# Mutating a nanobody against a Nocardia recombinase catalytic domain

The surface covered by this nanobody combines a stretch of beta strand, rich in valine and isoleucine, with nearby helices and loops that carry polar and charged side chains. It belongs to a resolvase/invertase-type recombinase catalytic domain-containing protein from Nocardia, and the sequence shown may be a single domain of that protein.

Target sequence: MKFRPTAVGYLRCDVSGAQQQWDEDQIRSVAKRMGYDLAKIVVVDGRGNERPLVGLKTTVTRLGAEAVFTASLAHFPGEDVPADLVRSVDVVTVSPENTYARAGASS

Starting nanobody: EVQLLESGGGEVQPGGSLRLSCAASGFTLSHRIMSWYRQAPGKQREWVSIIFSSGNTLYAESVKGRFTISRDNAKNTLYLQMSSLRAEDTAVYYCARLKPYIELDDLDGGVDYWGQGTLVTVKP

Structure prediction before any mutation:
């Protein structure tokens, strides 16, 4: 039996704009290539949302996800990898493609 | 207080058109993910269309090319333009506000406010 780690996709609809379907497709494609089971894609409405990562963190916890895939860091507040998120999961961007390993695991 | 008030339902012949309206109050409609759902007699309620705050839209496969979701931000109103109507489109149509986040594979779980519904009947 093959085991594949669970991943969750994450996008802000206001960052993707007209490219949202393309960003979704890229996330699915890269996650599959990297051997993840991409269980859900969470789309957040960033306008007027003071806590854009709450839904993502809830879904990550519920599914036991080991990685979060997003189009780019622009989807995160401050356009940087959220420290509290990367404490518990790896973060993968697809455009450009980078992996940000969870804190303390990579050094 | 959040309210969603649908109107524009009625009887129409096959191939006809209707425009549904949903007047929103208590929040800024263009800052939220908004949707139309419908429930046909004896069926479970199903999503029809979604408009994100960005203006991006999604449609159920059964209505693509026939229905258009839109909004008028000055009137705080959501619309569903229905054309080429068929008997299977007969249903109560509901305006819905979604949570600030949704899971793309589970759109039904994302509703936080429902409208009262407006009946659309497509005559045989």
């Amino acid at each position: 039996m093959k085991f594949r780690p669970t991943a969750v996709g994450y996008l802000r609809c206001d960052v993707s704009g007209a490219q949202q379907q393309w960003d979704e497709d890229q996330i699915r494609s890269v996650a599959k290539r990297m051997g993840y089971d991409l269980a859900k894609i969470v789309v957040v409405d960033g306008r007027g949302n003071e806590r854009p990562l709450v839904g993502l963190k809830t879904t990550v916890t519920r599914l036991g996800a080991e990685a979060v895939f997003t189009a780019s860091l622009a989807h995160f507040p401050g356009e940087d990898v959220p420290a509290d998120l990367v404490r518990s999961v790896d973060v993968v961007t697809v455009s450009p493609e980078n992996t940000y390993a969870r804190a303390g695991a990579s050094s | 207080e959040v309210q969603l008030l649908e109107s524009g339902g009625g009887e129409v012949q096959p191939g006809g058109s209707l425009r549904l309206s949903c007047a929103a109050s208590g929040f800024t409609l263009s800052h939220r993910i908004m949707s139309w759902y419908r429930q046909a007699p004896g069926k479970q309620r199903e999503w029809v269309s979604i408009i994100f705050s960005s203006g991006n839209t999604l449609y159920a496969e059964s209505v693509k090319g026939r229905f258009t979701i839109s909004r008028d931000n000055a009137k705080n109103t959501l619309y569903l333009q229905m054309s080429s109507l068929r008997a299977e489109d007969t249903a109560v149509y509901y305006c819905a506000r979604l949570k600030p986040y949704i899971e793309l594979d589970d759109l039904d779980g994302g509703v936080d406010y429902w409208g009262q519904g407006t009946l659309v009947t497509v005559k045989p």

Binding has not been measured; every structure and outcome here is a computational prediction. Each trial mutates the template, meaning the best design so far, and is compared with it. Residues are numbered sequentially along each chain, not by an antibody scheme.

## Trial 1: Arg32 to Lys and Pro100 to Ser

Mutating Arg32 to Lys in CDR1 and Pro100 to Ser in CDR3 is predicted to boost binding. Arg32 only grazes target Asp45, and Lys32 has no steady partner. Ser100 keeps proline's backbone hydrogen bond with Asp45, while adding hydrogen bonds to target Asn49 and the backbone of Gly48. Binder Tyr101 also gains contacts with target Gly55 and Leu56, as does binder Phe52 with target Gln20.

A small polar residue plausibly suits this target loop, although neither mutation is tested alone. Both enter the template.

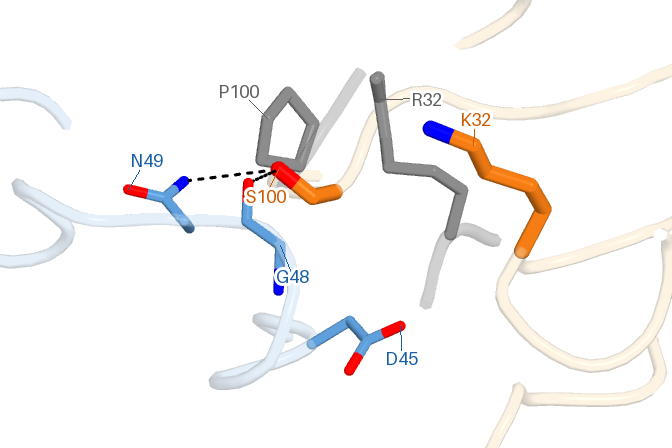
Pro100 to Ser and Arg32 to Lys, with old side chains in gray, new ones in orange, and target Asp45, Gly48 and Asn49 in blue. Throughout, dashed lines are the polar contacts of just the one model drawn; the text goes by what most predictions agree on, which may be fewer bonds.

## Trial 2: Ser100 to Gln

With Ser100 to Gln in CDR3, predicted affinity falls. Serine's hydrogen bonds to target Asp45, Gly48 and Asn49 give way to glancing contacts, and binder Tyr101 loses interactions with target Gly55, Leu56 and Thr59. Glutamine is also polar, but may be too long to settle against this loop. The template keeps serine.

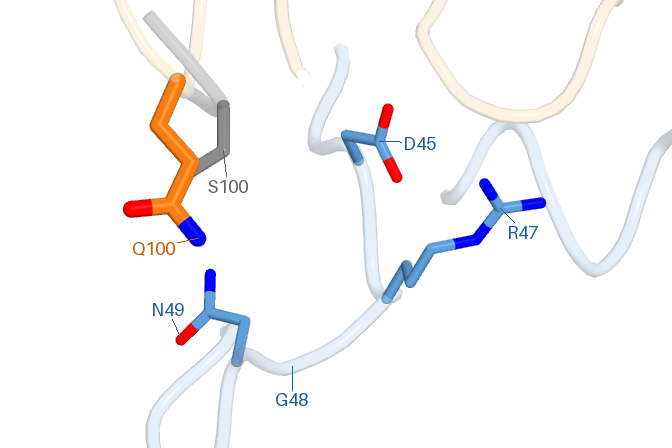
Ser100 to Gln beside target Asp45, Arg47, Gly48 and Asn49.

## Trial 3: Ile33 to Leu and Ile102 to Ala

The variant with Ile33 to Leu in CDR1 and Ile102 to Ala in CDR3 underperforms severely in silico and is dropped. In the template, Ile33 rests against target Asp45, while Ile102 lies against target Val43 and pairs with its backbone. The variant cannot be placed reliably, so its contacts are unknown. Alanine may leave the strand pairing poorly supported, but the changed branching at position 33 could also contribute.

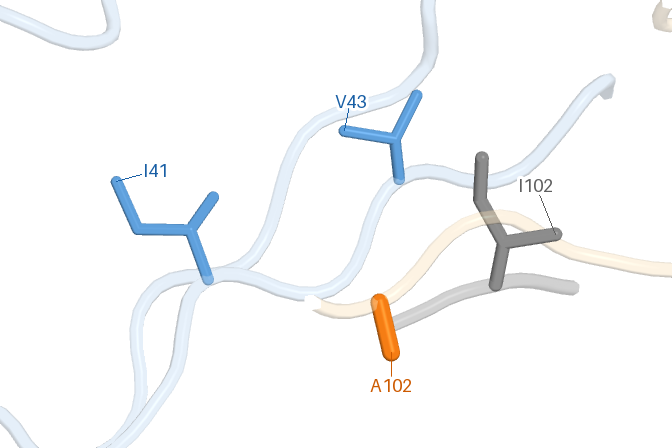
Ile102 to Ala near target Ile41 and Val43, with the variant laid onto the template's pose.

## Trial 4: Phe52 to Tyr and Leu104 to Asn

Together, Phe52 to Tyr in CDR2 and Leu104 to Asn in CDR3 are predicted to be harmful. Tyr52 retains phenylalanine's contacts with target Cys13, Gln20 and Val43. Asn104 still touches target Ile41 and bonds to its backbone, but loses leucine's contacts with Glu24 and Val43. Binder Tyr101 also leaves target Leu56. Placing a polar amide over hydrophobic strand residues is the likelier cause, though the mutations are not separated. Neither is kept.

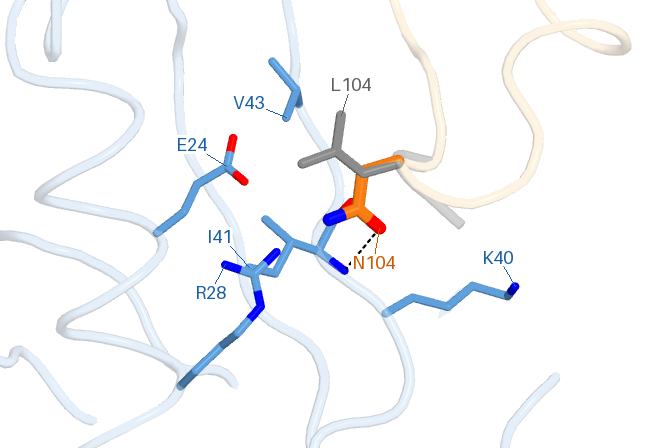
Leu104 to Asn among target Glu24, Arg28, Lys40, Ile41 and Val43.

## Trial 5: Leu104 to Tyr

Leu104 to Tyr in CDR3 is predicted to diminish binding sharply. Leucine fits between the target's helical Glu24 and its strand residues Ile41 and Val43, whereas tyrosine yields no dependable binding arrangement. Read alongside the asparagine variant, this suggests a space suited to a medium-sized hydrophobic side chain, with too little room for a phenol ring. Leucine stays.

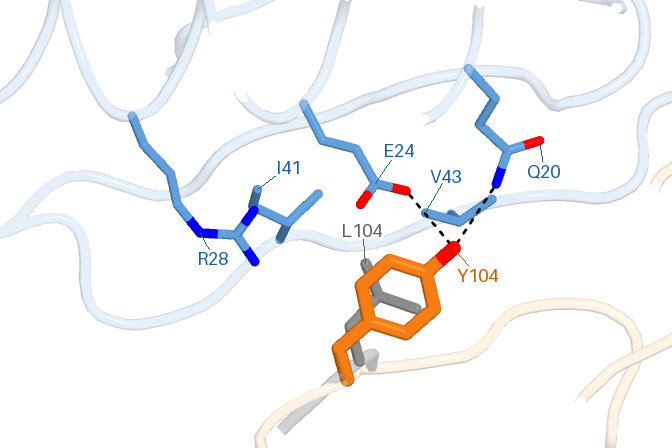
Leu104 to Tyr with target Gln20, Glu24, Arg28, Ile41 and Val43.

## Trial 6: Ile102 to Asp and Glu103 to Leu

Combining Ile102 to Asp with Glu103 to Leu in CDR3 gives a design that underperforms in silico. In the template, Ile102 pairs with target Val43, and Glu103 forms salt bridges with target Lys40 and Arg62 plus a hydrogen bond to Thr59.

In the variant the binder shifts. Asp102 takes over the salt bridge to Lys40, and Leu103 meets target Glu24, Ile41 and Val43, the former partners of binder Leu104. Binder Ile33 gains contacts, but Ser100 loses its bonds to target Asp45 and Asn49. The loop appears to slide so that an acidic residue followed by leucine still occupies the same site. The template is unchanged.

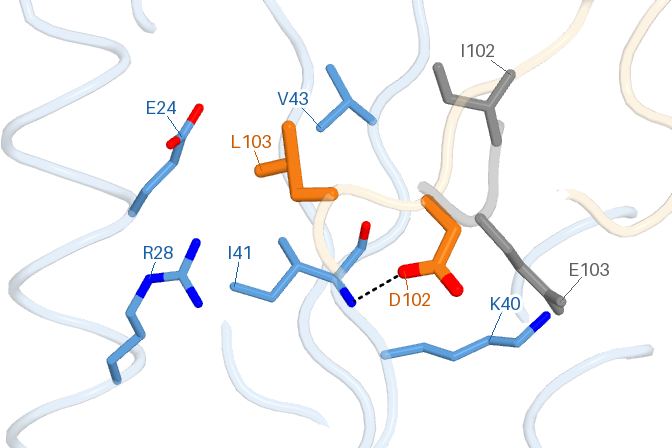
Ile102 to Asp and Glu103 to Leu near target Glu24, Lys40, Ile41 and Val43, with the old binder laid onto the new pose.

## Trial 7: Phe52 to Ser and Ser53 to Trp

After Phe52 to Ser and Ser53 to Trp in CDR2, predicted affinity falls steeply. The template's Phe52 covers target Cys13, Gln20 and Val43, and its Ser53 hydrogen-bonds to target Asp45. The variant's position is too uncertain to read contacts from. Losing the ring at 52, crowding position 53, or both could be responsible. The pair is discarded.

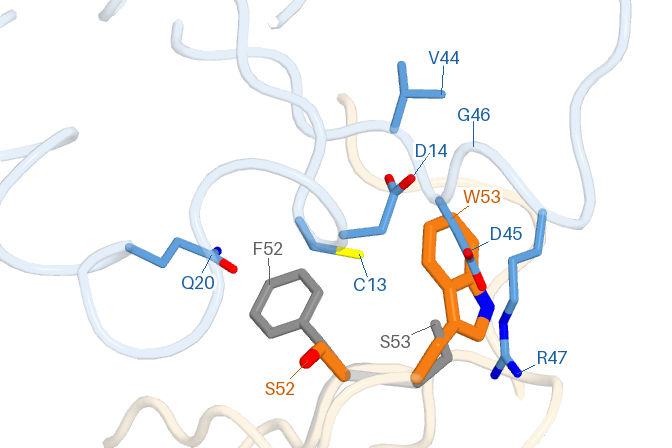
Phe52 to Ser and Ser53 to Trp near target Cys13, Gln20 and Asp45, with the variant laid onto the template's pose.

## Trial 8: Phe52 to His and Tyr101 to Val

Phe52 to His in CDR2 with Tyr101 to Val in CDR3 is predicted to be very harmful. Tyr101 normally spreads over target Val42, Val44, Gly55 and Leu56, with hydrogen bonds to Thr59 and the Gly55 backbone. No trustworthy complex emerges for the variant. Valine probably cannot reach from strand to helix, and histidine is a more polar cover for target Cys13 and Val43. Either change could matter, and neither is retained.

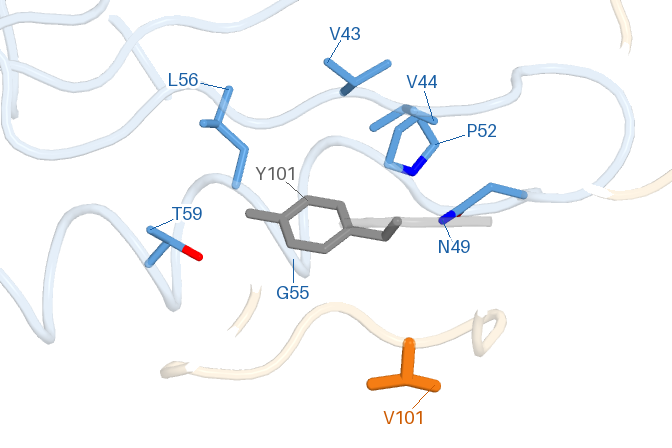
Tyr101 to Val near target Val44, Gly55, Leu56 and Thr59, with the variant laid onto the template's pose.

## Trial 9: Ile102 to Val

Shortening Ile102 to Val in CDR3 is predicted to diminish binding. Isoleucine sits against target Val43 and shares a backbone hydrogen bond with it, while the valine variant has no well-defined placement. Valine offers the same backbone groups and is only a carbon smaller, so the contacts do not readily explain this sensitivity. Isoleucine remains.

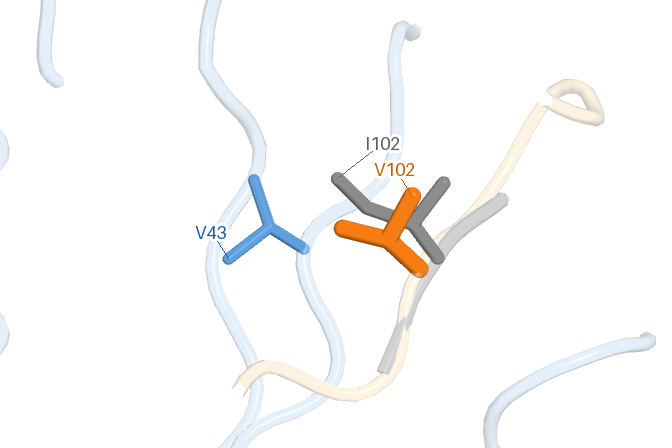
Ile102 to Val beside target Val43.

## Trial 10: Asp105 to Glu

Asp105 to Glu in CDR3 is predicted to be harmless, with no clear gain. Both side chains lie against target Lys40, but glutamate trades the salt bridge with that lysine for a hydrogen bond to the backbone of target Ile41. The exchange seems roughly even, and the template keeps aspartate.

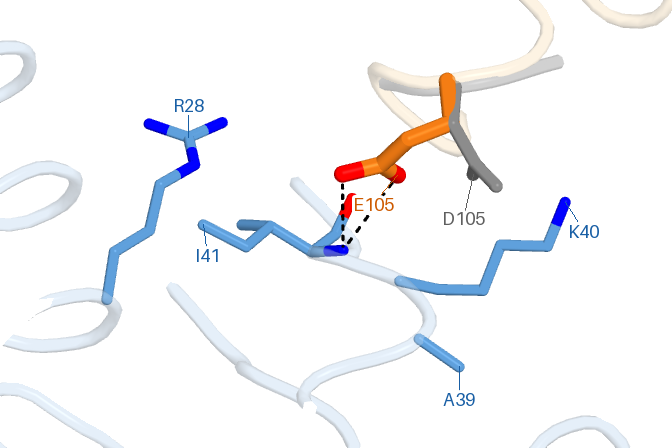
Asp105 to Glu with target Arg28, Ala39, Lys40 and Ile41.

## Trial 11: Asn56 to Tyr

Mutating Asn56 to Tyr in CDR2 leaves predicted affinity about level. Asparagine hydrogen-bonds to target Gln20 and the Gly17 backbone. Tyrosine instead leans on target Gln20 and Gln21 and bonds to the Gln21 backbone. The added surface contact may offset the lost bonds. Asparagine stays in the template.

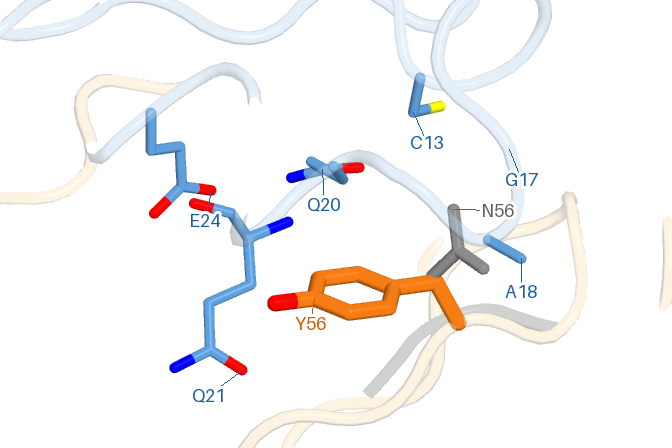
Asn56 to Tyr near target Gly17, Gln20 and Gln21.

## Trial 12: Ser100 to Trp

The CDR3 mutation Ser100 to Trp underperforms in silico and is set aside. Tryptophan preserves the backbone bond to target Asp45 and touches Val44 and Asn49, but lacks serine's hydrogen bonds to Gly48 and Asn49. Binder Tyr101 again loses target Leu56. As with glutamine, a larger side chain seems a poorer fit here.

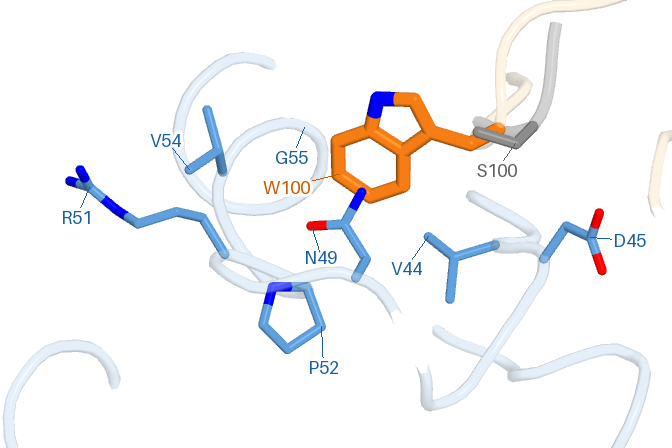
Ser100 to Trp near target Val44, Asp45 and Asn49.

## Trial 13: His31 to Glu and Tyr101 to Glu

His31 to Glu in CDR1 and Tyr101 to Glu in CDR3 are jointly predicted to diminish binding greatly. His31 only brushes target Asp45 and Arg47, whereas Tyr101 covers the largely nonpolar target patch around Val42, Val44 and Gly55. The variant finds no reliable position. Replacing the ring with a charge on that patch is a plausible cause, though this trial cannot exclude an effect from position 31. The template stands.

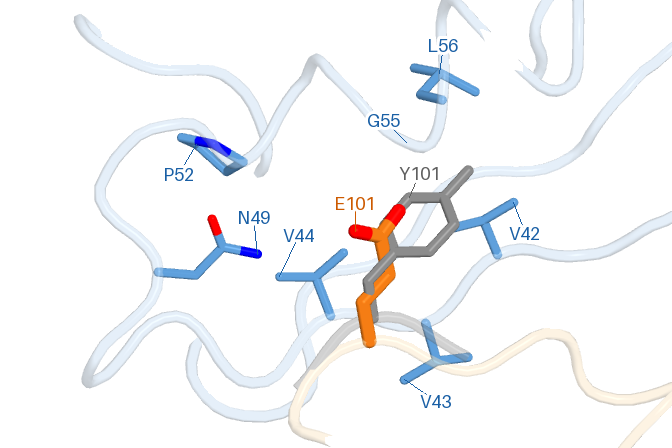
Tyr101 to Glu near target Val42, Val44, Gly55 and Leu56.

## Trial 14: Leu58 to Arg

With Leu58 to Arg in CDR2, predicted affinity rises. Leucine scarcely reaches target Gln21, while arginine hydrogen-bonds to it and forms a salt bridge with target Glu24. Elsewhere, binder Ser54 gains contact with target Cys13, although binder Ser53 and Ser100 lose hydrogen bonds to target Asp45 and Asn49, respectively. A long, positive side chain appears to complement this polar helix well enough to outweigh those losses. Arg58 joins the template.

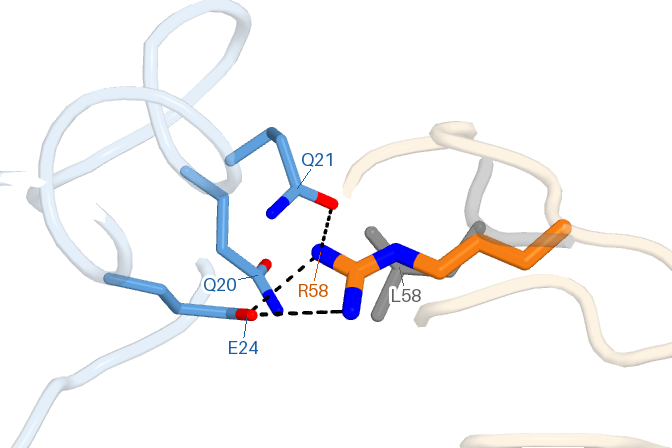
Leu58 to Arg beside target Gln20, Gln21 and Glu24.

## Trial 15: His31 to Glu and Tyr101 to Trp

The design with His31 to Glu in CDR1 and Tyr101 to Trp in CDR3 outperforms the template in silico. Position 31 only skims target Asp45 before and after. In this template Tyr101 contacts target Val42 and Gly55, and tryptophan extends that coverage to Val44. Binder Asp105 loses its contact and salt bridge with target Lys40.

The broader ring probably suits the nonpolar patch. Glu31 also appears in trial 13, with the opposite outcome, which points toward position 101 without isolating it. Both mutations are carried forward.

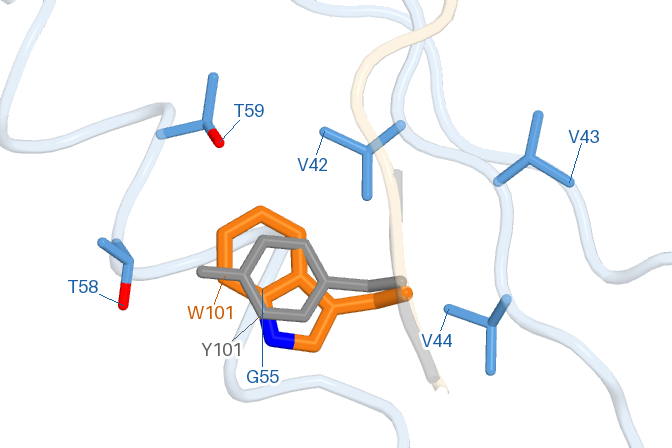
Tyr101 to Trp near target Val42, Val44, Gly55 and Thr59.

## Trial 16: Lys99 to Arg and Ile102 to Ser

In CDR3, Lys99 to Arg with Ile102 to Ser is predicted to be highly harmful. Position 99 makes only marginal contacts in either form. Ser102 gives up isoleucine's backbone bond with target Val43 and moves against Lys40. Binder Trp101 takes over that bond but leaves target Val42, and binder Ser100 loses its backbone pairing with target Asp45. The loop seems to slip out of register, consistent with isoleucine helping to position it, although Arg99 may contribute. Neither mutation is kept.

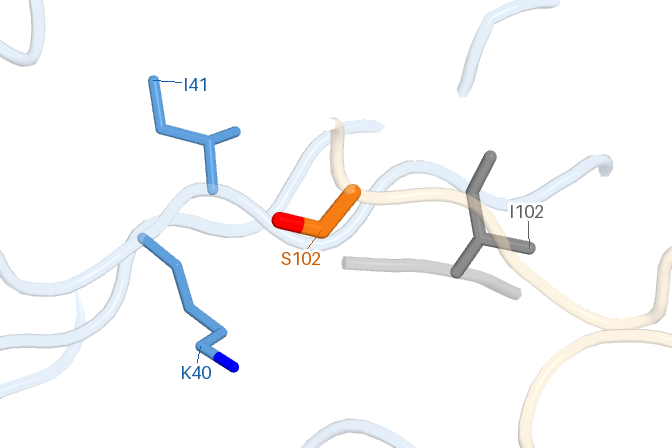
Ile102 to Ser near target Lys40 and Ile41, with the old binder laid onto the new pose.

## The resulting design and what the target favors

The best design comes from trial 15 and carries His31 to Glu, Arg32 to Lys, Leu58 to Arg, Pro100 to Ser and Tyr101 to Trp. It far outperforms the starting nanobody in silico, and its interface is predicted with moderate confidence.

Final nanobody: EVQLLESGGGEVQPGGSLRLSCAASGFTLSEKIMSWYRQAPGKQREWVSIIFSSGNTRYAESVKGRFTISRDNAKNTLYLQMSSLRAEDTAVYYCARLKSWIELDDLDGGVDYWGQGTLVTVKP

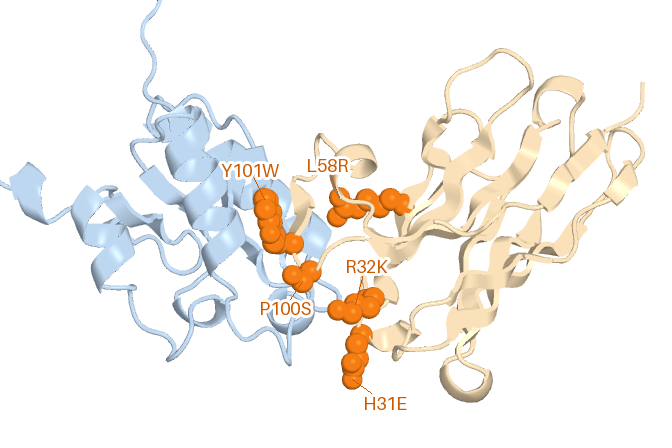
The final complex, with the target in pale blue, the binder in pale orange and side chains that differ from the start as orange spheres.

The predictions favor a CDR3 that runs along the target strand, with binder positions 100, 102 and 104 pairing through their backbones with target Asp45, Val43 and Ile41. The preferred side chains are a small serine at 100, a large aromatic at 101 over target Val42, Val44 and Gly55, isoleucine at 102 and leucine at 104. Binder Glu103 supplies an acidic partner for target Thr59 and Arg62, though it is never varied alone.

In CDR2, the favored design keeps Phe52 over target Cys13, Gln20 and Val43, and places a long, positive side chain at 58 beside target Gln21 and Glu24. In CDR1, Lys32 forms a salt bridge with target Asp45 in the final model. Binder positions 56 and 105 tolerate the alternatives tried.

The predictions argue against enlarging position 100, replacing Ile102 even with valine, or putting tyrosine at 104. On the less direct evidence of paired mutations, they also disfavor a small or charged residue at 101, serine or histidine at 52, asparagine at 104, and changes that slide CDR3 along the strand.